The target was a ParB/Sulfiredoxin domain-containing protein from Alphaproteobacteria.

Target sequence: MNRQERRKANRGKPKVLATIRREIFTTTNLGDKEVHLDVGRMREWAEKHIEPQKMQIVAEHVKWLVEGGTVTQDRVMGYTINQIPKPILVCEHPEGLGDEIVDGNHTYVAMALSWAQAVQVGLAAPSDTPFVVGYGLTPEQWRPFVVPASQLRKRG

Starting nanobody, numbered sequentially along its chain: DVQLVESGGGLVQPGGSLRLSCAYSGSIYNIKFSDWYRQAPGKERELVAGILVSQYGKADSTNYADSVKGRFTISRDSAKNTVYLQMNSLKPEDTAVYYCNALRVSPLTAPEYWGQGTQVTVSS

This is the structural model for those sequences.
């Protein structure tokens, strides 16, 4: 499975109207089967209908994202500190077996590293818990953005 | 949910070997850490060996307590949903109840699951 096809491209393509643009995130972590999510439309919906919230960062998930190959440290270190990060998008698992970040994995890791650095230099206590801001979507909220595999072209 | 069942414990002479197994049943979805712990009488439970489950064909990462390096080997058979601890050159101080442990890790949670333990006794 090609992880690069699951991530939002950050190359300098012109931004198009949301109704024309399709950004697809593919995962096996929201059920027994692979699902494809239109995260561009999902984000537009979330921004209008739900409030973003603080979400505690789980250190073991950060470790897995980096060491397991989902996120590279070079790409995280390339984030500019002058950008205000967008809230991440998180989809709840239908059976409560763990949630999935469908947009914002690099932001999640970057925030964890920023908190670790703050602790190291004395700006935060080791007992503080790092957080990100994100939209949490229930299964009823994210299922309408599932795209059947028959409607997708392969990306090379 | 997931249940973890240990097997393979027993009584063995110093210098002997045992192979512990931890079989997972139920959903293994998002189980990303698989570890063995042990607890000797009157002591705190301690990590013995662990696996971080990798993606994309990368080799899993393993780690070991200093006291068992070179003698114990942790491994995983993904087709059987089973984690093993091969214990060689056993010493009396390895006597303990051995527990397998798993973490189901997602961005917002990391619940732990424990087996009930298997006794390993190293005695002449």

All structures and binding outcomes described here were computed, and none was measured.

## Trial 1: Positions 32 and 53

On this prediction, Lys32→Glu + Val53→Ala made binding weaker. Both original residues met target Trp64, Lys32 in CDR1 by packing and Val53 in CDR2 through a backbone hydrogen bond. The variant could not be placed reliably. Glutamate may have suited the indole ring less well than lysine, but the two substitutions were not separated.

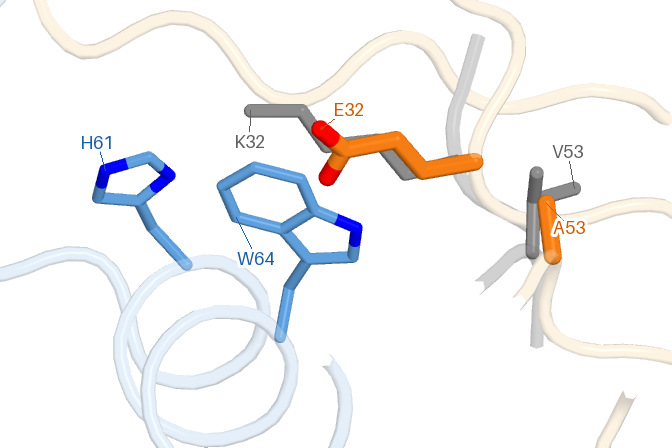
Lys32→Glu + Val53→Ala overlaid on the parent pose, with old side chains gray, new ones orange, and target His61 and Trp64 blue. Throughout, dashed lines are the polar contacts of just the one model drawn; the text counts only contacts that most of the models share.

## Trial 2: Positions 27 and 106

Ser27→Phe + Ser106→Tyr lowered predicted affinity. Binder Ser27 had only grazed target Leu97, whereas Ser106 in CDR3 lay against target Gly98 and Asp99 and hydrogen-bonded to the latter's backbone. No dependable pose emerged, possibly because an aromatic ring crowded this close approach.

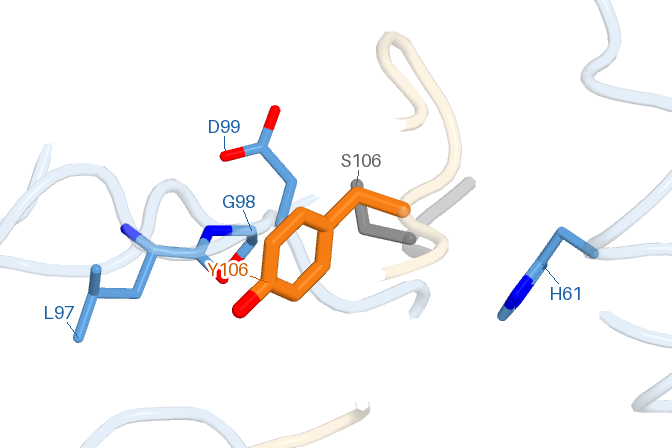
Ser106→Tyr overlaid on the parent pose, with target Gly98 and Asp99.

## Trial 3: Position 52

With Leu52→Lys, engagement with the target was expected to be impaired. This CDR2 leucine had rested against the target's helical Lys63, Trp64 and Glu67. Lysine's contacts remained uncertain, but the result suggested that nonpolar packing mattered more than a possible charge pair with Glu67.

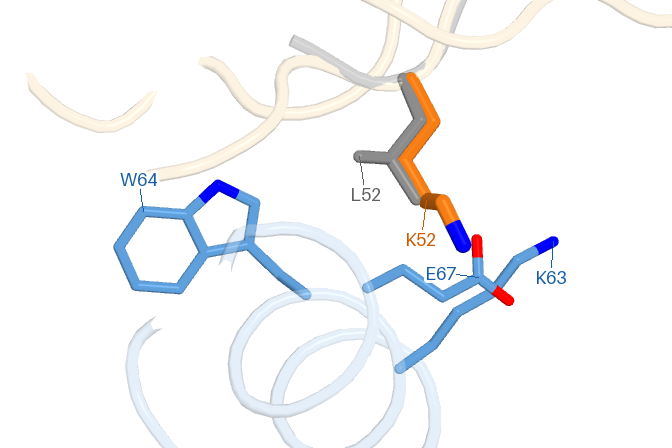
Leu52→Lys overlaid on the parent pose, with target Lys63, Trp64 and Glu67.

## Trial 4: Positions 29 and 58

For Tyr29→Thr + Lys58→Met, computed binding was weakened relative to the parent sequence. Tyr29 in CDR1 had contacted target Asn29, His93 and Leu97 and hydrogen-bonded to the backbone of Asn29 and Leu30. Lys58 in CDR2 had bonded to the backbone of target Glu67. The variant lacked a trustworthy pose, and losing either the ring or the amine could have been responsible.

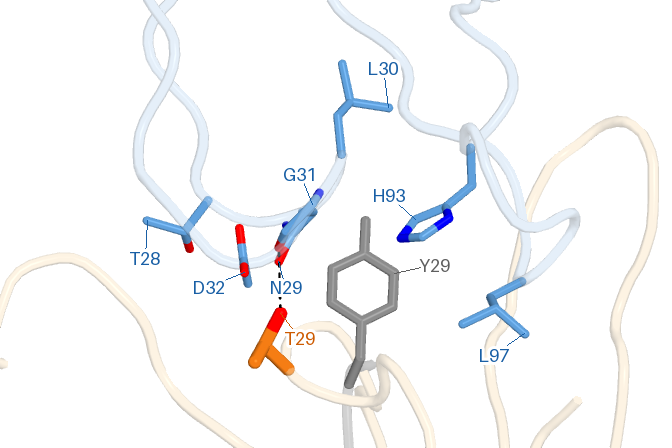
Tyr29→Thr with target Asn29, Leu30, His93 and Leu97.

## Trial 5: Position 33

After Phe33→Asp, the complex was predicted to form less readily. The CDR1 phenyl ring had leaned on target Glu60 and Lys63. Although the new geometry was unresolved, aspartate plausibly gave up packing surface and brought a like charge near Glu60.

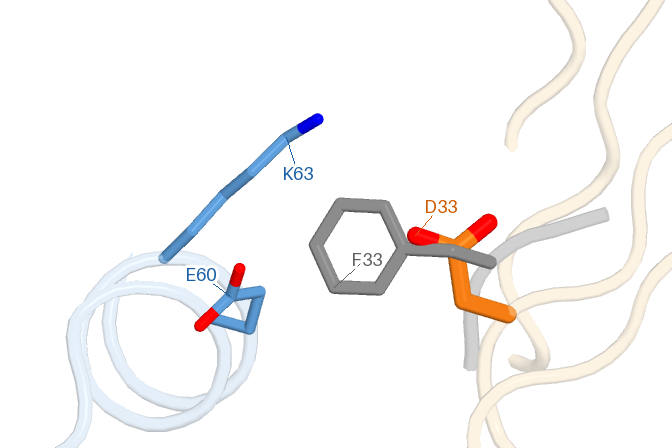
Phe33→Asp with target Glu60 and Lys63.

## Trial 6: Positions 55 and 58

The modelled grip of the Gln55→Leu + Lys58→Glu variant loosened. Gln55 in CDR2 had touched target Trp64 and hydrogen-bonded to Thr70. A leucine side chain cannot make that bond, nor can glutamate replace lysine as a donor to the target's Glu67 backbone. Either loss may have mattered, as no credible pose was available to distinguish them.

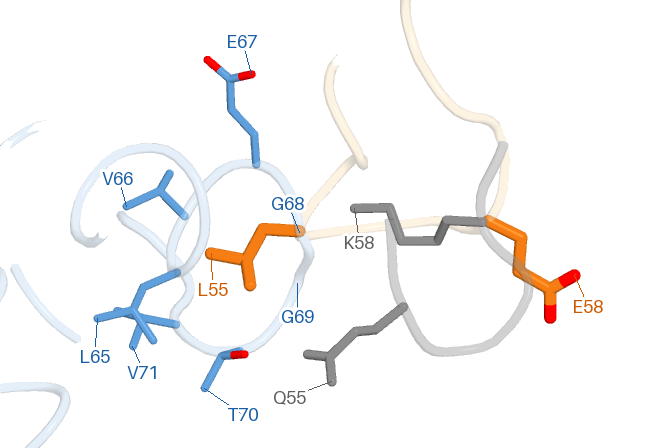
Gln55→Leu + Lys58→Glu overlaid on the parent pose, with target Glu67 and Thr70.

## Trial 7: Positions 52 and 110

Leu52→Ala + Ala110→Pro was predicted to make binding weaker. The variant's placement was uncertain. Alanine probably fell short of the target's Lys63, Trp64 and Glu67, which leucine had reached. Binder Ala110 had merely brushed target Val58 and Glu60, though proline could also have reshaped CDR3.

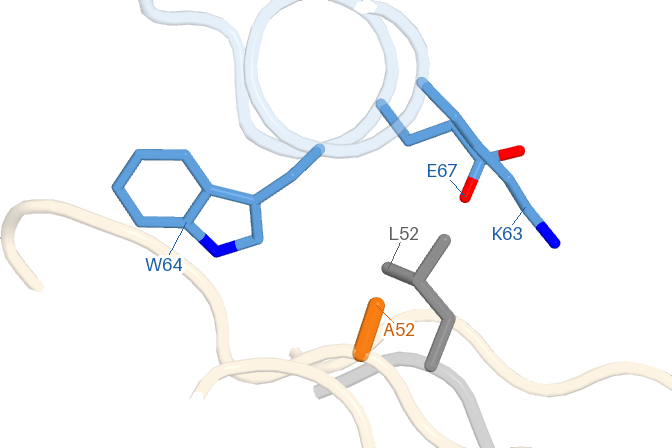
Leu52→Ala with target Lys63, Trp64 and Glu67.

## Trial 8: Positions 32 and 106

Lys32→Arg + Ser106→Thr reduced computed affinity. The pair kept the positive charge that had faced target Trp64 and the hydroxyl that had neighboured Asp99, yet yielded no convincing pose. Shape may therefore have mattered at one or both sites, since arginine has a broader tip and threonine is branched.

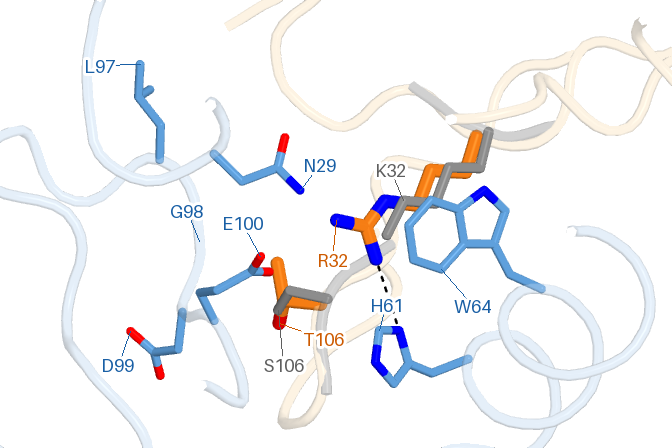
Lys32→Arg + Ser106→Thr with target Trp64, Gly98 and Asp99.

## Trial 9: Position 107

With Pro107→Met, predicted engagement was impaired. This CDR3 proline had nestled among target His61, Asp99, Ile101 and Tyr108, its backbone hydrogen-bonded to Tyr108. Methionine's contacts could not be established, but its flexible chain probably substituted poorly for a compact ring that also restrained the loop.

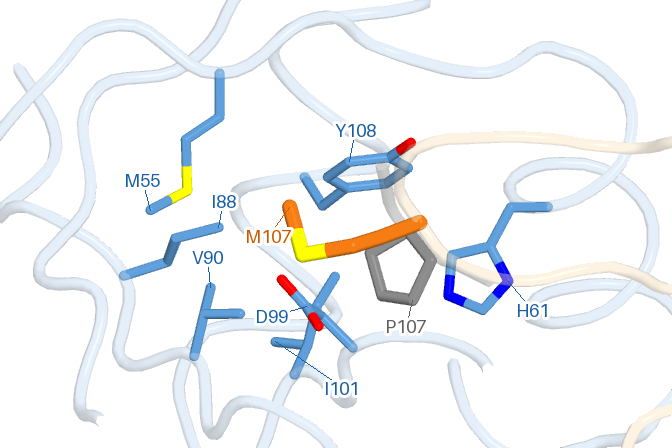
Pro107→Met with target His61, Asp99, Ile101 and Tyr108.

## Trial 10: Positions 104 and 106

For Arg104→Ser + Ser106→Met, the prediction was weaker binding than for the parent sequence, still the starting design. Shortening binder Arg104 may have removed its contact with target Leu97, while methionine may have crowded target Gly98 and Asp99. Without a reliable pose, neither explanation could be singled out.

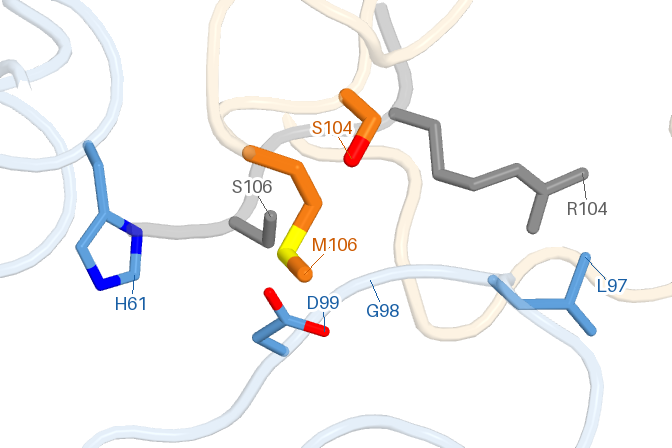
Arg104→Ser + Ser106→Met overlaid on the parent pose, with target Leu97, Gly98 and Asp99.

## Trial 11: Position 105

After Val105→Thr, the complex was predicted to form far more readily, and the substitution entered the parent sequence. Like valine, this CDR3 threonine sat against target Glu60 and His61. Elsewhere, binder Asn30 gained hydrogen bonds to the backbone of target Leu97 and Gly98, and binder Ser54 met target Gly68. The bonds from binder Tyr29 and Ser106 to the target backbone at Asn29 and Asp99 were lost.

Exchanging a methyl for a hydroxyl plausibly suited the polar neighbours while preserving shape, although the unchanged local contacts did not explain so large a gain.

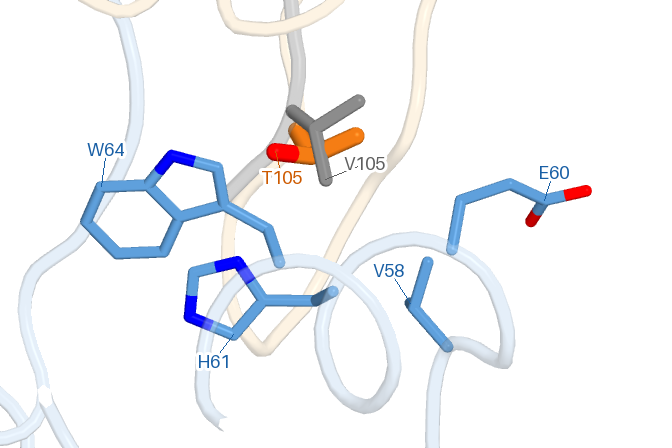
Val105→Thr with target Val58, Glu60, His61 and Trp64.

## Trial 12: Position 29

The predicted grip of the Tyr29→Asn variant loosened greatly. In the new parent, the tyrosine lay across target loop residues Gly31, Asp32 and Leu97. The variant had no well-defined pose, perhaps because asparagine was too small to span these loops.

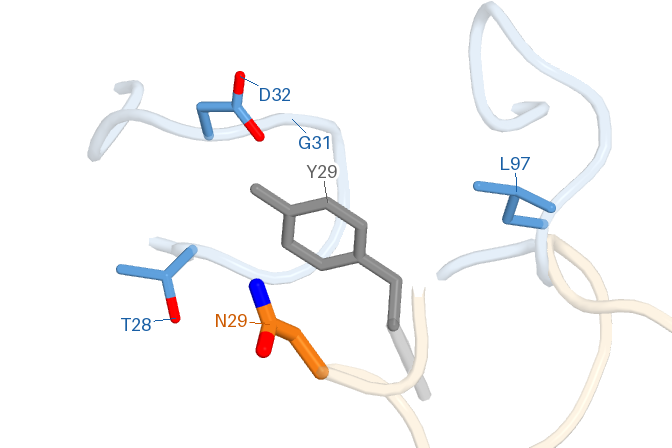
Tyr29→Asn overlaid on the parent pose, with target Gly31, Asp32 and Leu97.

## Trial 13: Positions 27 and 32

On this prediction, Ser27→Gly + Lys32→Asp made binding far weaker. Binder Ser27 had rested on target Leu97, and Lys32 on target Trp64, but the new contacts were indeterminate. Every replacement of Lys32 had accompanied a loss, suggesting that both its shape and its charge mattered, though none was tested alone.

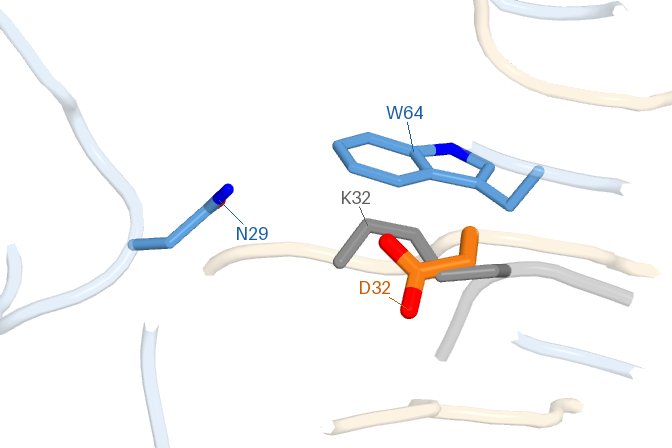
Lys32→Asp with target Asn29 and Trp64.

## Trial 14: Positions 27 and 33

Ser27→Thr + Phe33→Met sharply lowered predicted affinity. Binder Phe33 had fitted against target Glu60, Lys63 and Trp64, and the variant could not be positioned with confidence. The helix may have required a flat ring beyond simple hydrophobicity, although added bulk near target Leu97 could have contributed.

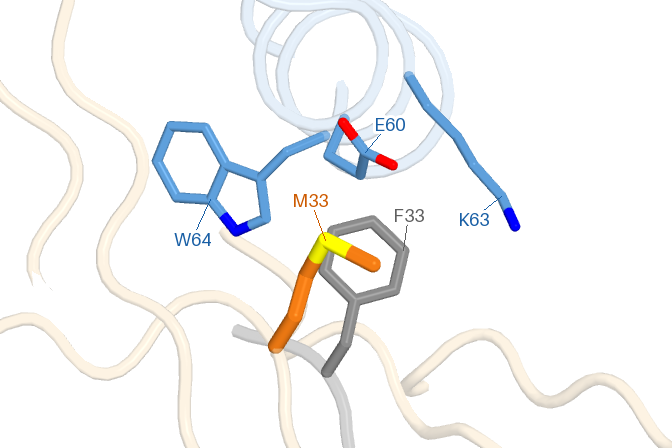
Phe33→Met with target Glu60, Lys63 and Trp64.

## Trial 15: Positions 55 and 106

For Gln55→Arg + Ser106→Gly, computed binding improved on the parent sequence, and both substitutions were carried forward. Arg55 preserved glutamine's contacts with target Trp64, Gly68 and Thr70, and added a hydrogen bond to Thr27 and a salt bridge with Glu100. Gly106 exchanged serine's packing against target Gly98 and Asp99 for a backbone hydrogen bond to Gln56.

Binder Thr105 gained a hydrogen bond to target His61, which binder Lys32 now also touched, while binder Pro107 lost contact with target His61 and Glu100. Arginine's reach and charge, glycine's backbone freedom, or both could have produced the gain.

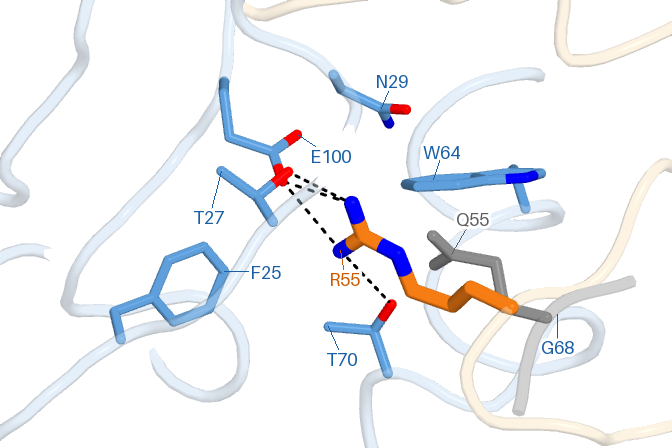
Gln55→Arg with target Thr27, Trp64, Gly68, Thr70 and Glu100.

## Trial 16: Position 56

After Tyr56→His, the complex was predicted to form about as readily, and the parent sequence was retained. The CDR2 tyrosine had covered target Gly69 and Thr70, whereas histidine only skimmed target Thr28. Neighbouring CDR2 residues lost hydrogen bonds to target Glu67 and Gly68, while binder Pro107 and Ala110 gained contacts with target Ile88 and Val58, respectively. These changes may have offset one another.

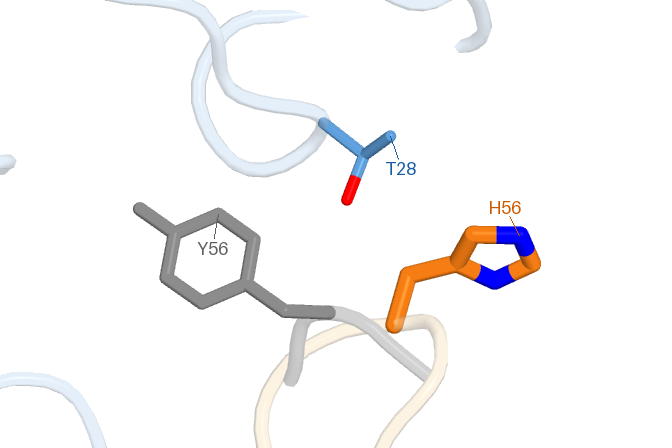
Tyr56→His near target Thr28, with the parent overlaid on the new pose.

## Trial 17: Position 30

The modelled grip of the Asn30→Ser variant loosened greatly. Asn30 in CDR1 had linked two target loops, hydrogen-bonding to the side chain and backbone of Asn29 and the backbone of Leu97. Serine made only glancing contacts, and the bond from binder Gly106 to target Gln56 also disappeared. The shorter side chain apparently could not reproduce the amide's bridge.

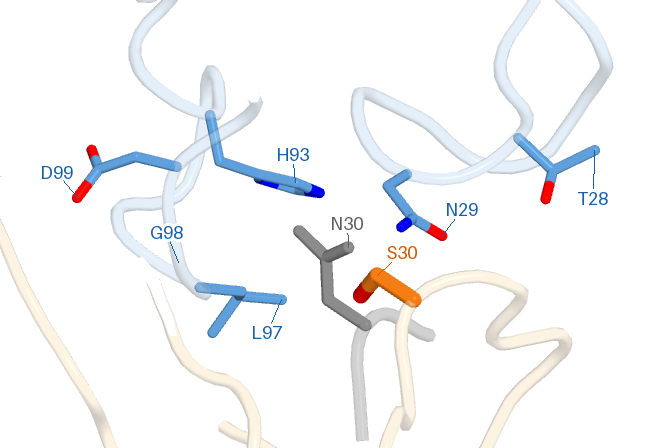
Asn30→Ser with target Thr28, Asn29, His93 and Leu97.

## The final design and the target's preferences

The best design carried Gln55→Arg + Val105→Thr + Ser106→Gly and was predicted to bind far better than the start, with a confidently modelled interface.

Final sequence: DVQLVESGGGLVQPGGSLRLSCAYSGSIYNIKFSDWYRQAPGKERELVAGILVSRYGKADSTNYADSVKGRFTISRDSAKNTVYLQMNSLKPEDTAVYYCNALRTGPLTAPEYWGQGTQVTVSS

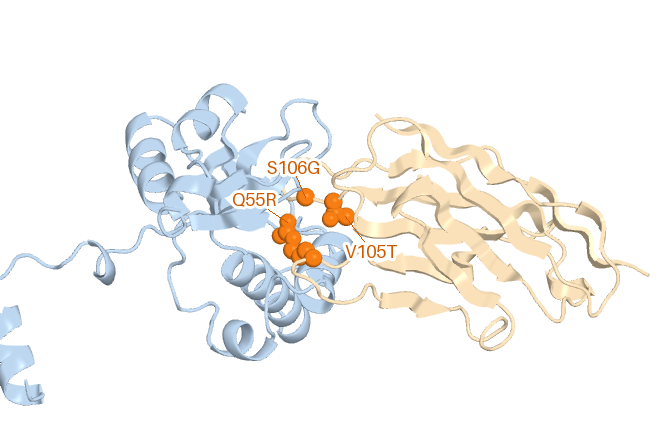
The final complex, with the target pale blue, the binder pale orange and side chains differing from the start as orange spheres.

Against the target helix around Trp64, the predictions favored leucine at binder position 52, the small polar threonine at 105, an aromatic ring at 33 and, less certainly, lysine at 32. Toward the target loops, they favored an amide at 30 and tyrosine at 29, although the latter was not among the final contacts. Proline at 107 suited the largely nonpolar patch around target Ile101 and Tyr108. A long cation at 55, reaching target Glu100, was favored jointly with glycine at 106, while position 56 tolerated histidine.

The predictions argued against shortening binder residues 29 or 30, placing aspartate at 33 or lysine at 52, and exchanging Pro107 for a flexible chain. On the weaker evidence of paired substitutions, they also discouraged acidic residues at 32, the loss of Lys58 and side chains larger than serine at 106.